Engineer: The target is the flagellar protein FliJ from Bacillaceae: MADSKTLEKLLDLRDRDKQTAQKDYKLSVERFEDVASEMYTLLKKKEDAEAAYQREIGEAPAFVGSLTSHSEYIAKLKTKIARLQTAVGNARKDMETKQDKLTAAYVETKKFERIIERKKEKHQAVVKAEESKQMDEISTLQFNKNRDW

The starting nanobody, numbered sequentially along the chain, is: QVQLQESGGGLVQAGESLRLSCAASGGTSSIKTMGWFRQAPGKEREFVASISLIWGSTYAMDFVKGRFTISRDNSKNTLYLQMNSLKPEDTAVYYCAAGSRYAPSILEDFYDYWGQGTQVTVSS

Here is the predicted structure of the unmutated complex.
């Protein structure tokens, strides 16, 4: 049963599925962005702390208390980074699952849109063919009329 | 301030390969993702592939998997799209896009900067 009204209802259903998948995806992106931003910040802090540590080693004489403080801070950052890596990975996997689902919903919506578009093109082709037939009939009648004279 | 300039489009025969480039300039330090979209005549613009500049992860649509490869050159702030086994249905204007989000995305709304596009035409 593939009439125009049935196809429009199926398109509406696919569009609602697409909208739901898009909402779920956007929420998963926000969760990923939160943990990814925190991870990036920690990695930058670690990089800066490591550079500061290397500069202090290169200066003579080095103060042992300062080197110890830098070392402890870097170790603390490494621990935070390690814990956050699991959260980032989980958020990424959830986001990727939602993205695949959204992609599938987009493909399904496009399928129904093409079916409806093709039906409209077939209808317009029928209408145009009838108009051309009508014009040919008028032209033939006019030609025959003039030819008798 | 970010400016994106695509290049490498052209006319090719079906089955041939083409490599698109996108040079990014201006305040590019805020860019965390880049991607490619395409728009065939009379069609809506559609997502092709994207890459995270922070993590290196990529995402590509199924219709191009195995044929198109997205990559980048950090030293030149350049994004590439290697397109192999081209088909007439790949004919489109290809757009480079860039955004400040960490996640690659199929949604246009997630990209803040766009190039002017480069035409790819694949003849049968």
């Amino acid at each position: 049963m593939a009439d125009s009204k049935t196809l429009e209802k199926l398109l509406d259903l696919r569009d609602r599925d697409k909208q739901t998948a898009q909402k779920d995806y956007k929420l998963s992106v926000e969760r990923f962005e939160d943990v990814a931003s925190e991870m990036y910040t920690l990695l930058k802090k670690k990089e800066d702390a490591e550079a500061a540590y290397q500069r202090e080693i290169g200066e003579a004489p080095a103060f042992v208390g300062s080197l110890t403080s830098h070392s402890e801070y870097i170790a603390k950052l490494k621990t935070k980074i390690a814990r956050l890596q699991t959260a980032v990975g989980n958020a990424r996997k959830d986001m990727e699952t939602k993205q695949d689902k959204l992609t599938a919903a987009y493909v399904e919506t496009k399928k129904f849109e093409r079916i409806i578009e093709r039906k409209k093109e077939k209808h317009q082709a029928v209408v145009k063919a009838e108009e051309s037939k009508q014009m040919d009939e008028i032209s033939t009648l006019q030609f025959n009329k003039n030819r008798d004279w | 301030q970010v400016q994106l300039q695509e290049s490498g489009g052209g006319l090719v025969q079906a089955g041939e390969s083409l490599r698109l480039s996108c040079a990014a300039s201006g305040g590019t330090s805020s860019i965390k993702t880049m991607g490619w979209f395409r728009q065939a005549p009379g069609k809506e613009r559609e997502f092709v592939a994207s890459i995270s500049l922070i993590w290196g992860s990529t995402y590509a649509m199924d219709f191009v998997k195995g044929r198109f490869t997205i990559s980048r050159d950090n030293s030149k702030n350049t994004l590439y799209l290697q397109m192999n086994s081209l088909k007439p249905e790949d004919t489109a204007v290809y757009y480079c896009a860039a955004g400040s989000r960490y996640a690659p995305s199929i949604l246009e709304d997630f990209y803040d900067y766009w190039g002017q596009g480069t035409q790819v035409t694949v003849s049968s």

Analyst: All structures and binding changes here are computed by a prediction model, not measured.

Engineer: What does Ala103→Asp/Pro104→Tyr/Leu107→Met do in the binder's CDR3? Ala103 rests on target Phe32 and Met95, Pro104's backbone hydrogen-bonds to target Tyr25, and Leu107 lies against target Gln22, Tyr25, Lys26 and Leu102.

Analyst: The variant is less likely to bind, by the model, and has no reliable placement. Burying aspartate against nonpolar side chains may be costly, though any of the substitutions could be responsible. The starting design remains our template.

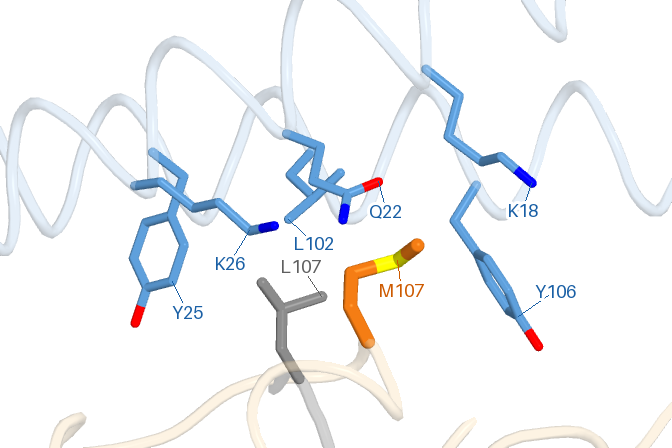
Leu107→Met near target Gln22, Tyr25, Lys26 and Leu102, with the old side chain gray, the new one orange and target residues blue. Only one of the repeated predictions is pictured each time, with dashes for its possible hydrogen bonds; the description keeps to bonds found in a majority of the models.

Engineer: And Ala103→Val/Ile106→Leu/Leu107→Val? Ile106, also in CDR3, touches target Gln99 and Leu102.

Analyst: Predicted stability is essentially unchanged, so the template stays. Val103 adds target Val29, while Leu106 loses target Gln99 and Val107 keeps only target Gln22 and Tyr25. Modest nonpolar swaps seem tolerated, perhaps with gains offsetting losses.

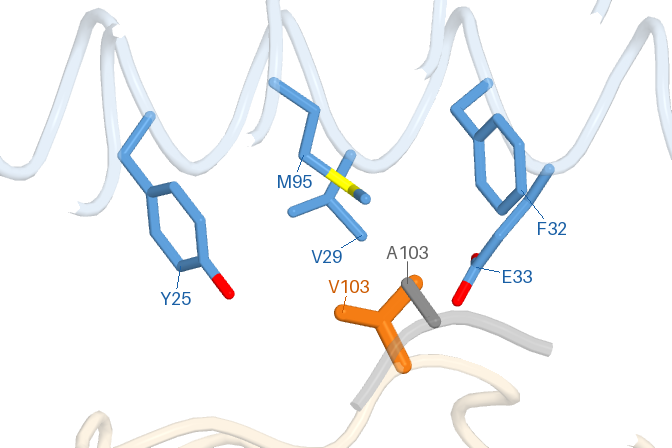
Ala103→Val among target Val29, Phe32 and Met95.

Engineer: What about Tyr59→Ser/Tyr102→Phe? Tyr59 in CDR2 touches target Gln99 and hydrogen-bonds to target Asp100 and Thr103. Tyr102 in CDR3 spans target Glu33, Ala36, Ser37 and Tyr40.

Analyst: This pair is predicted to stabilize the complex and becomes the template. Phe102 keeps the same contacts, including a backbone hydrogen bond to target Glu33, and Ser59 only grazes target Gln99. Both tyrosine hydroxyls appear dispensable, but the contacts don't explain the gain.

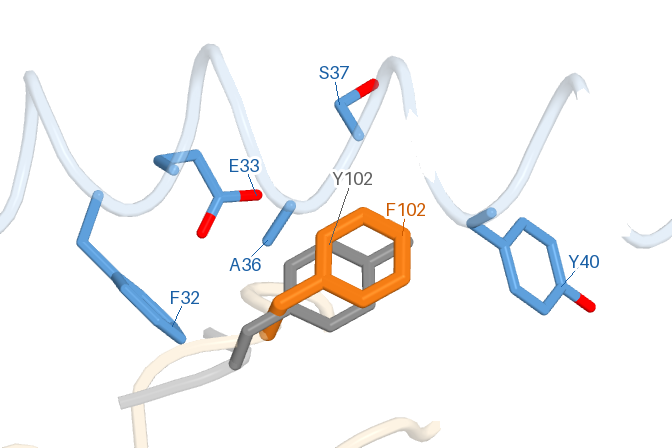
Tyr102→Phe beside target Glu33, Ala36, Ser37 and Tyr40.

Engineer: Ile54 in CDR2 shares target Tyr40 with Phe102. How does Ile54→Arg/Phe102→His fare?

Analyst: By the model, it is far less likely to bind, and no convincing arrangement emerges. Both replacements are more polar, which probably weakens the packing around that target ring.

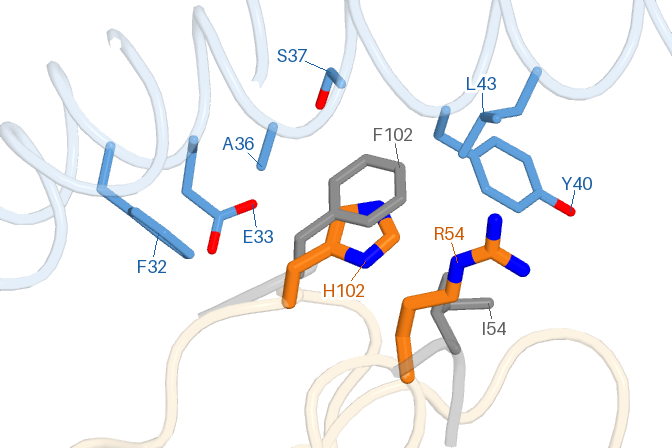
Ile54→Arg/Phe102→His near target Ala36 and Tyr40.

Engineer: Take Phe102→Gly/Ala103→Gly, where the old residues cover the target's helix from Phe32 to Tyr40.

Analyst: The predicted complex is strongly destabilized, with no dependable pose. Glycines remove the packing surface and probably loosen the loop too.

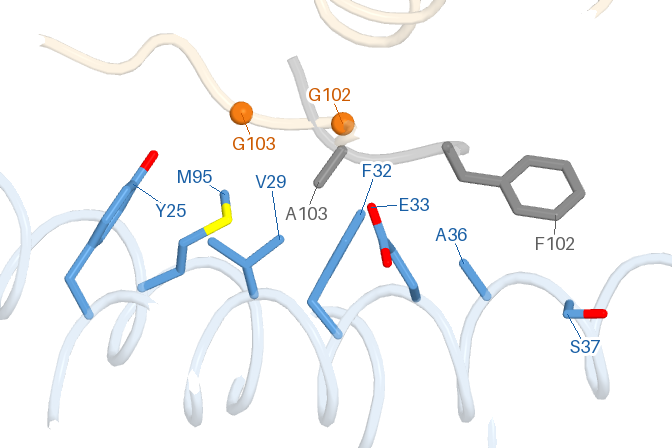
Phe102→Gly/Ala103→Gly opposite target Phe32, Glu33 and Ala36.

Engineer: In CDR3, Ser105 hydrogen-bonds to target Tyr25, and Phe110 sits on target Lys26 and Val29. What happens with Ser105→Arg/Phe110→Leu?

Analyst: Binding becomes much less likely in the model. Arg105 meets target Val29, while Leu110 merely brushes target Tyr25. A charge beside a nonpolar residue and the lost aromatic packing could both contribute.

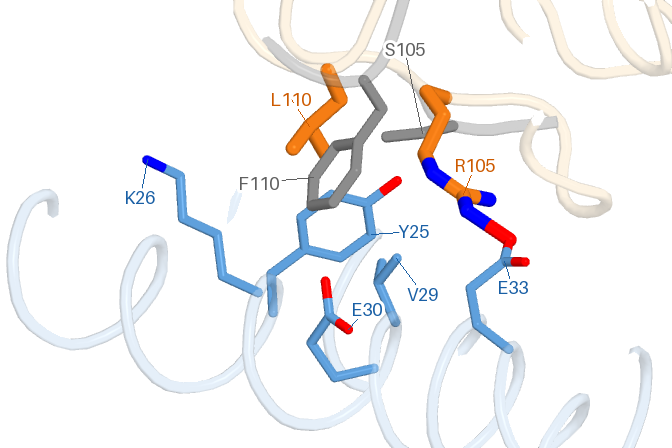
Ser105→Arg/Phe110→Leu near target Tyr25, Lys26 and Val29.

Engineer: And Ile106→Val/Phe110→Tyr? In this template, Ile106 touches target Tyr25 and Gln99, with a backbone hydrogen bond to the former.

Analyst: It is about as likely to bind, by the model, and isn't carried forward. Both positions retain their contacts, and Tyr110 adds a hydrogen bond to target Glu30. That bond may bring little because water competes for the same groups.

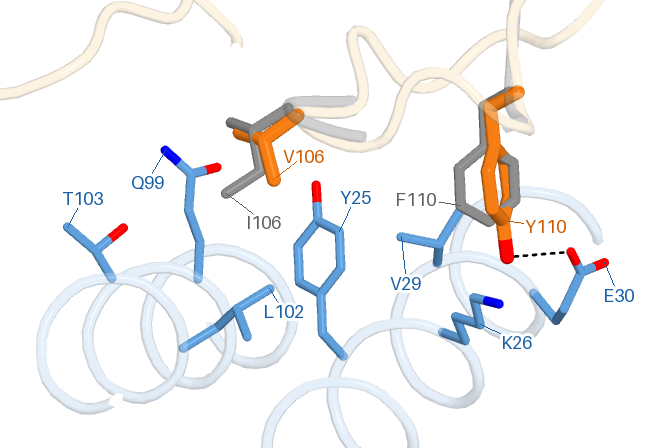
Ile106→Val/Phe110→Tyr near target Tyr25, Glu30 and Gln99.

Engineer: Consider Trp55→Val/Ser59→Ala in CDR2. Trp55 leans on target Ala36, and Ser59 hardly reaches target Gln99.

Analyst: These are predicted to destabilize the complex. Val55 touches target Phe32 instead, Ala59 stays marginal, and the binder's Ser105 loses its hydrogen bond. Valine may be too small to replace an aromatic ring here.

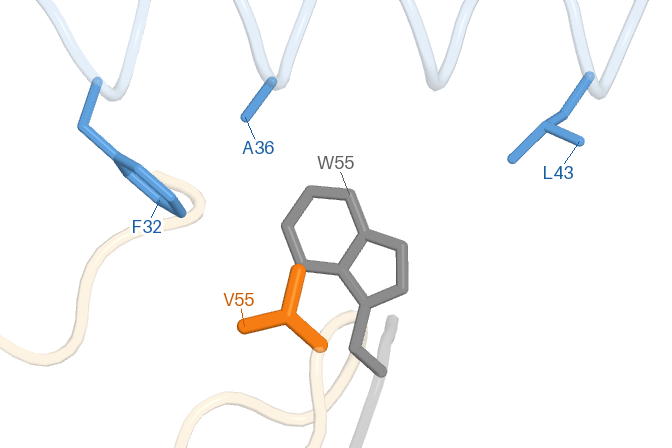
Trp55→Val near target Phe32 and Ala36.

Engineer: What of Ser105→Asp/Ile106→Leu, both at positions contacting target Tyr25?

Analyst: The model makes this variant far less likely to bind. Leu106 packs against target Tyr25, Gln99 and Leu102, but Asp105 forms no hydrogen bond and skims target Tyr25 and Val29. Leu106 was tolerated earlier, so I suspect the charge at 105.

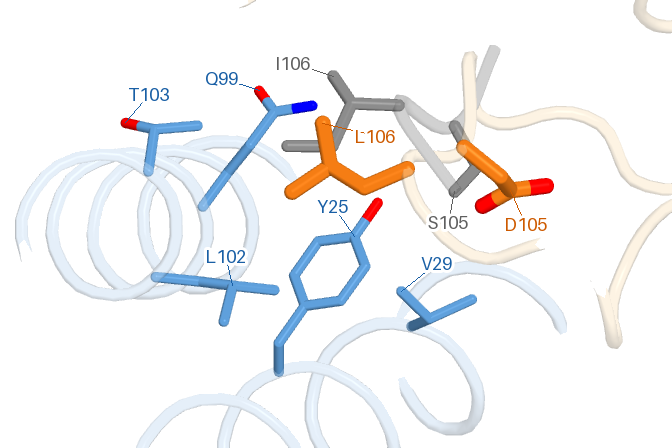
Ser105→Asp/Ile106→Leu near target Tyr25, Val29 and Leu102.

Engineer: How about Ile54→Ala/Phe110→Trp? Ile54 contacts target Tyr40, and Phe110 target Lys26 and Val29.

Analyst: A large destabilization is predicted. Ala54 scarcely reaches target Tyr40, and Trp110 moves onto target Val29 and Glu30. The binder's Arg101 loses its salt bridge to that glutamate, and Ser105 its hydrogen bond. Either substitution could account for the drop.

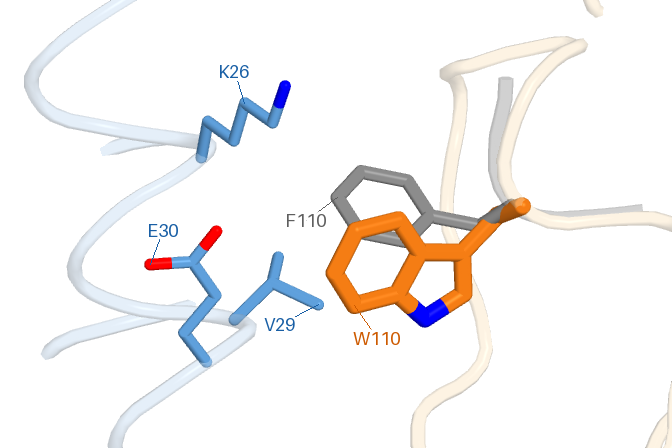
Phe110→Trp beside target Lys26, Val29 and Glu30.

Engineer: And Ser59→Arg/Ile106→Thr? Both old residues adjoin target Gln99, and Ile106 also packs against target Tyr25.

Analyst: Binding is less likely, by the model. Arg59 forms a salt bridge with target Glu96, but Thr106 keeps only its backbone bond to target Tyr25, and the binder's Leu107 leaves target Gln22. The new ion pair may not repay the lost packing.

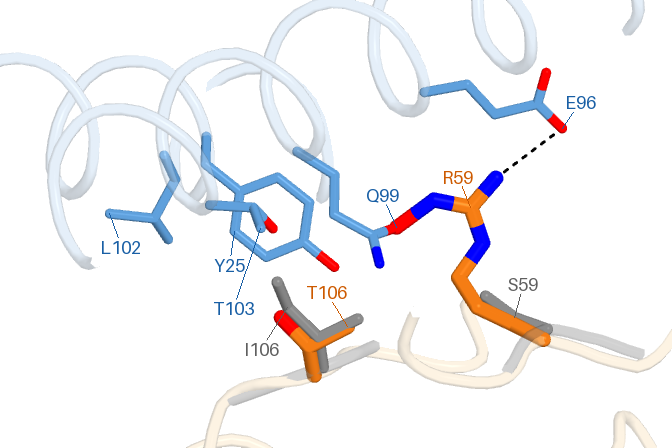
Ser59→Arg/Ile106→Thr near target Tyr25, Glu96 and Gln99.

Engineer: What does Trp55→Phe/Phe110→Trp do? The old rings rest on target Ala36 and on target Lys26 and Val29, respectively.

Analyst: It is predicted to stabilize the complex, making this the new template. Phe55 reaches target Ala36 and Met39, perhaps fitting the helix better, and Trp110 covers target Val29 and Glu33. The binder's Arg101 and Ser105 again lose their polar bonds, which suggests that shortening Ile54 contributed to the earlier drop.

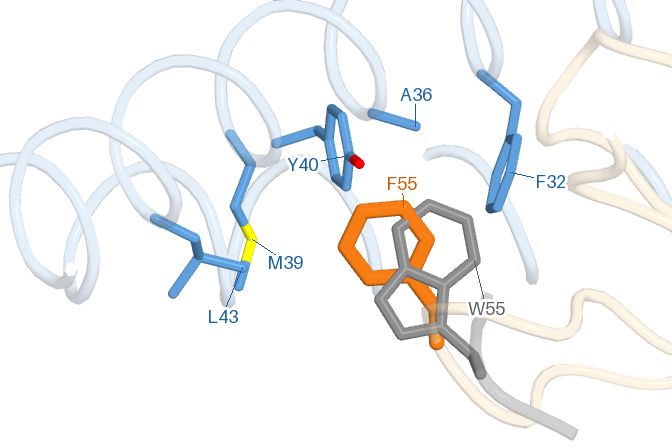
Trp55→Phe near target Phe32, Ala36 and Met39.

Engineer: Ala103 and Pro104 now both touch target Phe32. What about Ala103→Tyr/Pro104→Trp?

Analyst: The variant is far less likely to bind, by the model, and its position is uncertain. Two bulky rings probably overfill this space, and removing proline may reshape the loop.

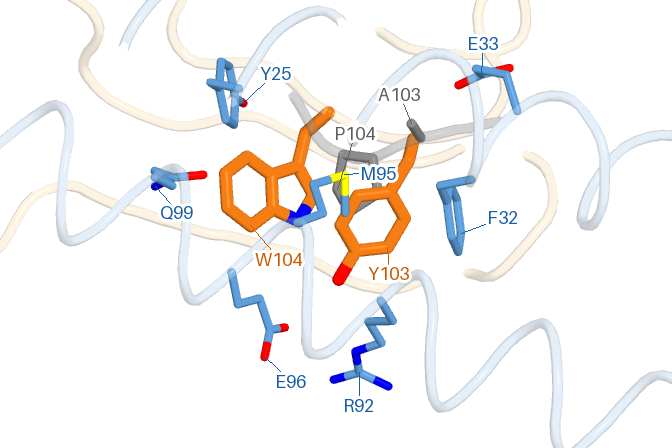
Ala103→Tyr/Pro104→Trp near target Tyr25, Phe32 and Met95.

Engineer: Take Phe55→Arg/Phe102→Tyr/Ser105→Ala. Both phenylalanines contact target Ala36, and Ser105 now touches target Val29.

Analyst: Predicted stability falls sharply, leaving no trustworthy pose. Tyr102 was accommodated in the starting design, so arginine on the nonpolar patch at target Ala36 and Met39 is a likelier cause, though Ala105 isn't excluded.

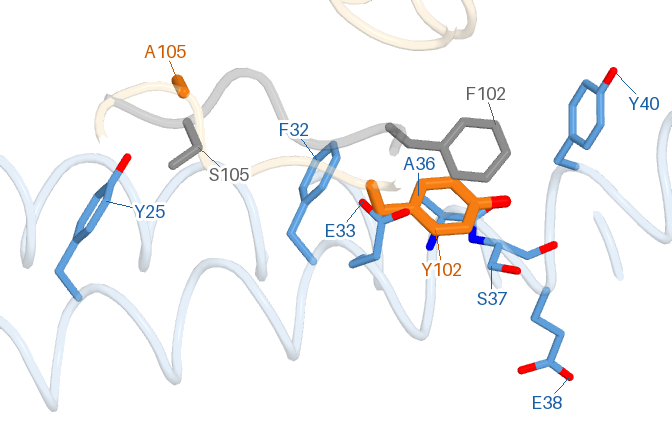
Phe102→Tyr/Ser105→Ala, overlaid on the template's pose, near target Tyr25, Glu33 and Tyr40.

Engineer: And Phe102→Gly/Trp110→Phe? Phe102 stretches from target Glu33 to Tyr40, while Trp110 lies on target Val29 and Glu33.

Analyst: In the model, binding is much less likely and the nanobody finds no clear placement. Earlier templates carried Phe110, so losing the ring at 102 is the probable reason.

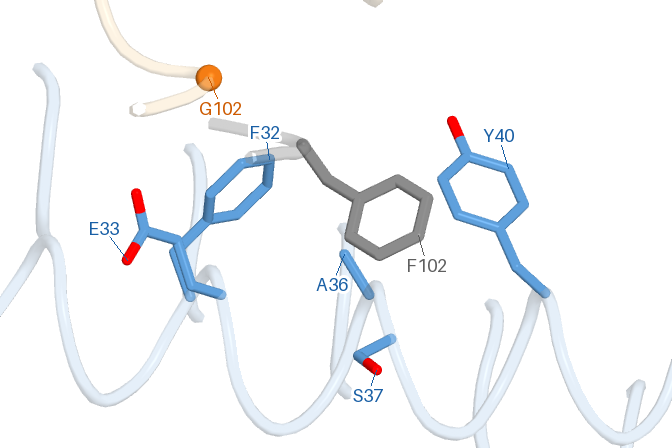
Phe102→Gly opposite target Glu33, Ala36, Ser37 and Tyr40.

Engineer: What about Thr33→Ser/Ser105→Val/Trp110→Phe? Thr33 in CDR1 has no consistent target contact, and the other two share target Val29.

Analyst: This variant is more likely to bind, by the model, and becomes the template. Ser33 still has no stable contact, Val105 meets target Val29, and Phe110 covers target Tyr25, Lys26 and Val29. The pose shifts: Phe55 leaves target Met39, Ser59 hydrogen-bonds to target Gln99, and the binder's framework residues Glu46 and Met61 engage target Tyr106. Better nonpolar packing may help, but no single substitution can be credited.

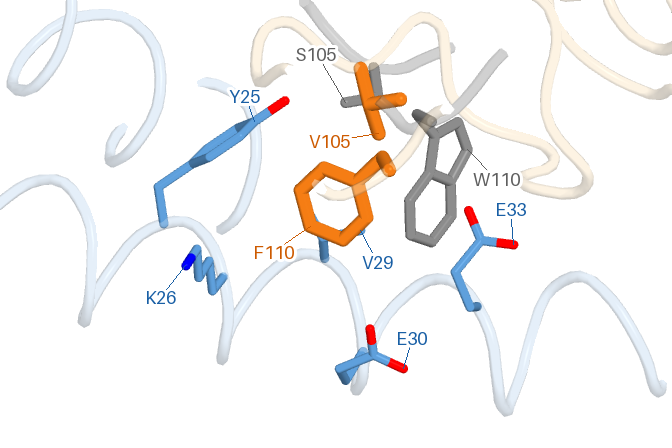
Ser105→Val/Trp110→Phe near target Tyr25, Lys26 and Val29.

Engineer: How does Phe102→Tyr/Leu107→Phe/Asp109→Val fare? Phe102 spans target Glu33 to Tyr40, Leu107 touches target Gln22, Tyr25, Lys26 and Leu102, and Asp109 in CDR3 forms a salt bridge with that lysine.

Analyst: It is predicted to destabilize the complex. Tyr102 and Phe107 preserve their contacts, but Val109 barely reaches target Lys26. The framework contacts with target Tyr106 also disappear, as does Ile106's with target Leu102. The missing salt bridge is a plausible contributor.

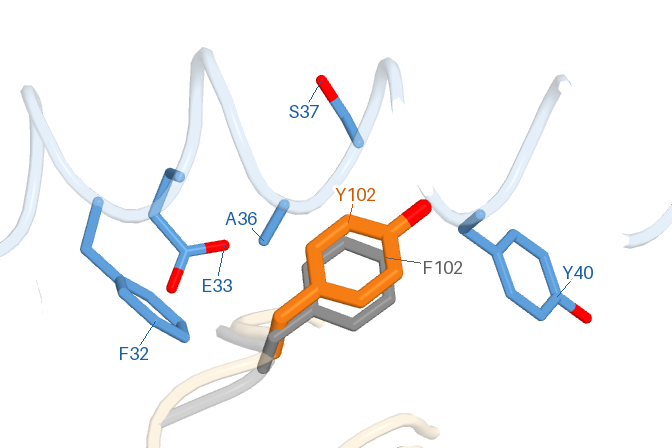
Phe102→Tyr beside target Glu33, Ala36, Ser37 and Tyr40.

Engineer: Which design is best overall?

Analyst: The template carrying Thr33→Ser/Trp55→Phe/Tyr59→Ser/Tyr102→Phe/Ser105→Val. It has a confidently predicted interface and, by the model, is far more likely to bind than the starting design: QVQLQESGGGLVQAGESLRLSCAASGGTSSIKSMGWFRQAPGKEREFVASISLIFGSTSAMDFVKGRFTISRDNSKNTLYLQMNSLKPEDTAVYYCAAGSRFAPVILEDFYDYWGQGTQVTVSS

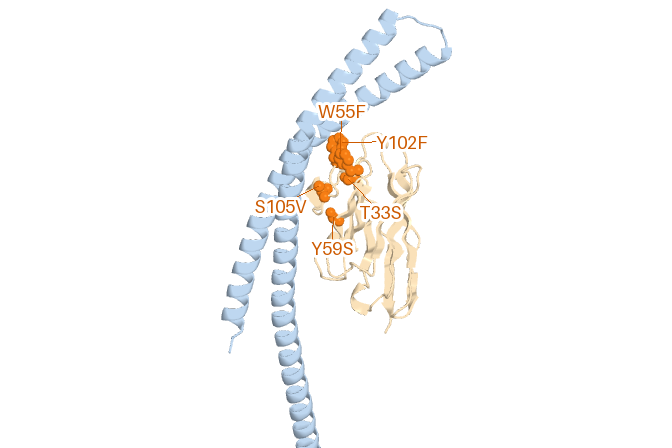
The whole final complex, with the target pale blue, the binder pale orange and side chains that differ from the start as orange spheres.

Engineer: What does this target want from a binder?

Analyst: The predictions favor nonpolar packing along its helices, mostly from CDR3. The binder's Phe102, Ile54 and Phe55 cover the target stretch from Phe32 to Tyr40, with aromatic rings favored at 102 and 55. Position 103 suits a small nonpolar residue against target Phe32 and Met95, next to the retained Pro104. Aliphatic Val105, Ile106 and Leu107, with an aromatic at 110, cover target Tyr25, Val29 and Leu102. Around this core, the best design keeps a small serine at 59 and salt bridges from Arg101 to target Glu30 and from Asp109 to target Lys26.

The predictions argue against charges at binder positions 54, 55, 103 and 105, glycine or histidine at 102, bulky rings at 103 and 104, and shrinking 54 or 55. Since the substitutions always came in groups, these preferences remain inferences.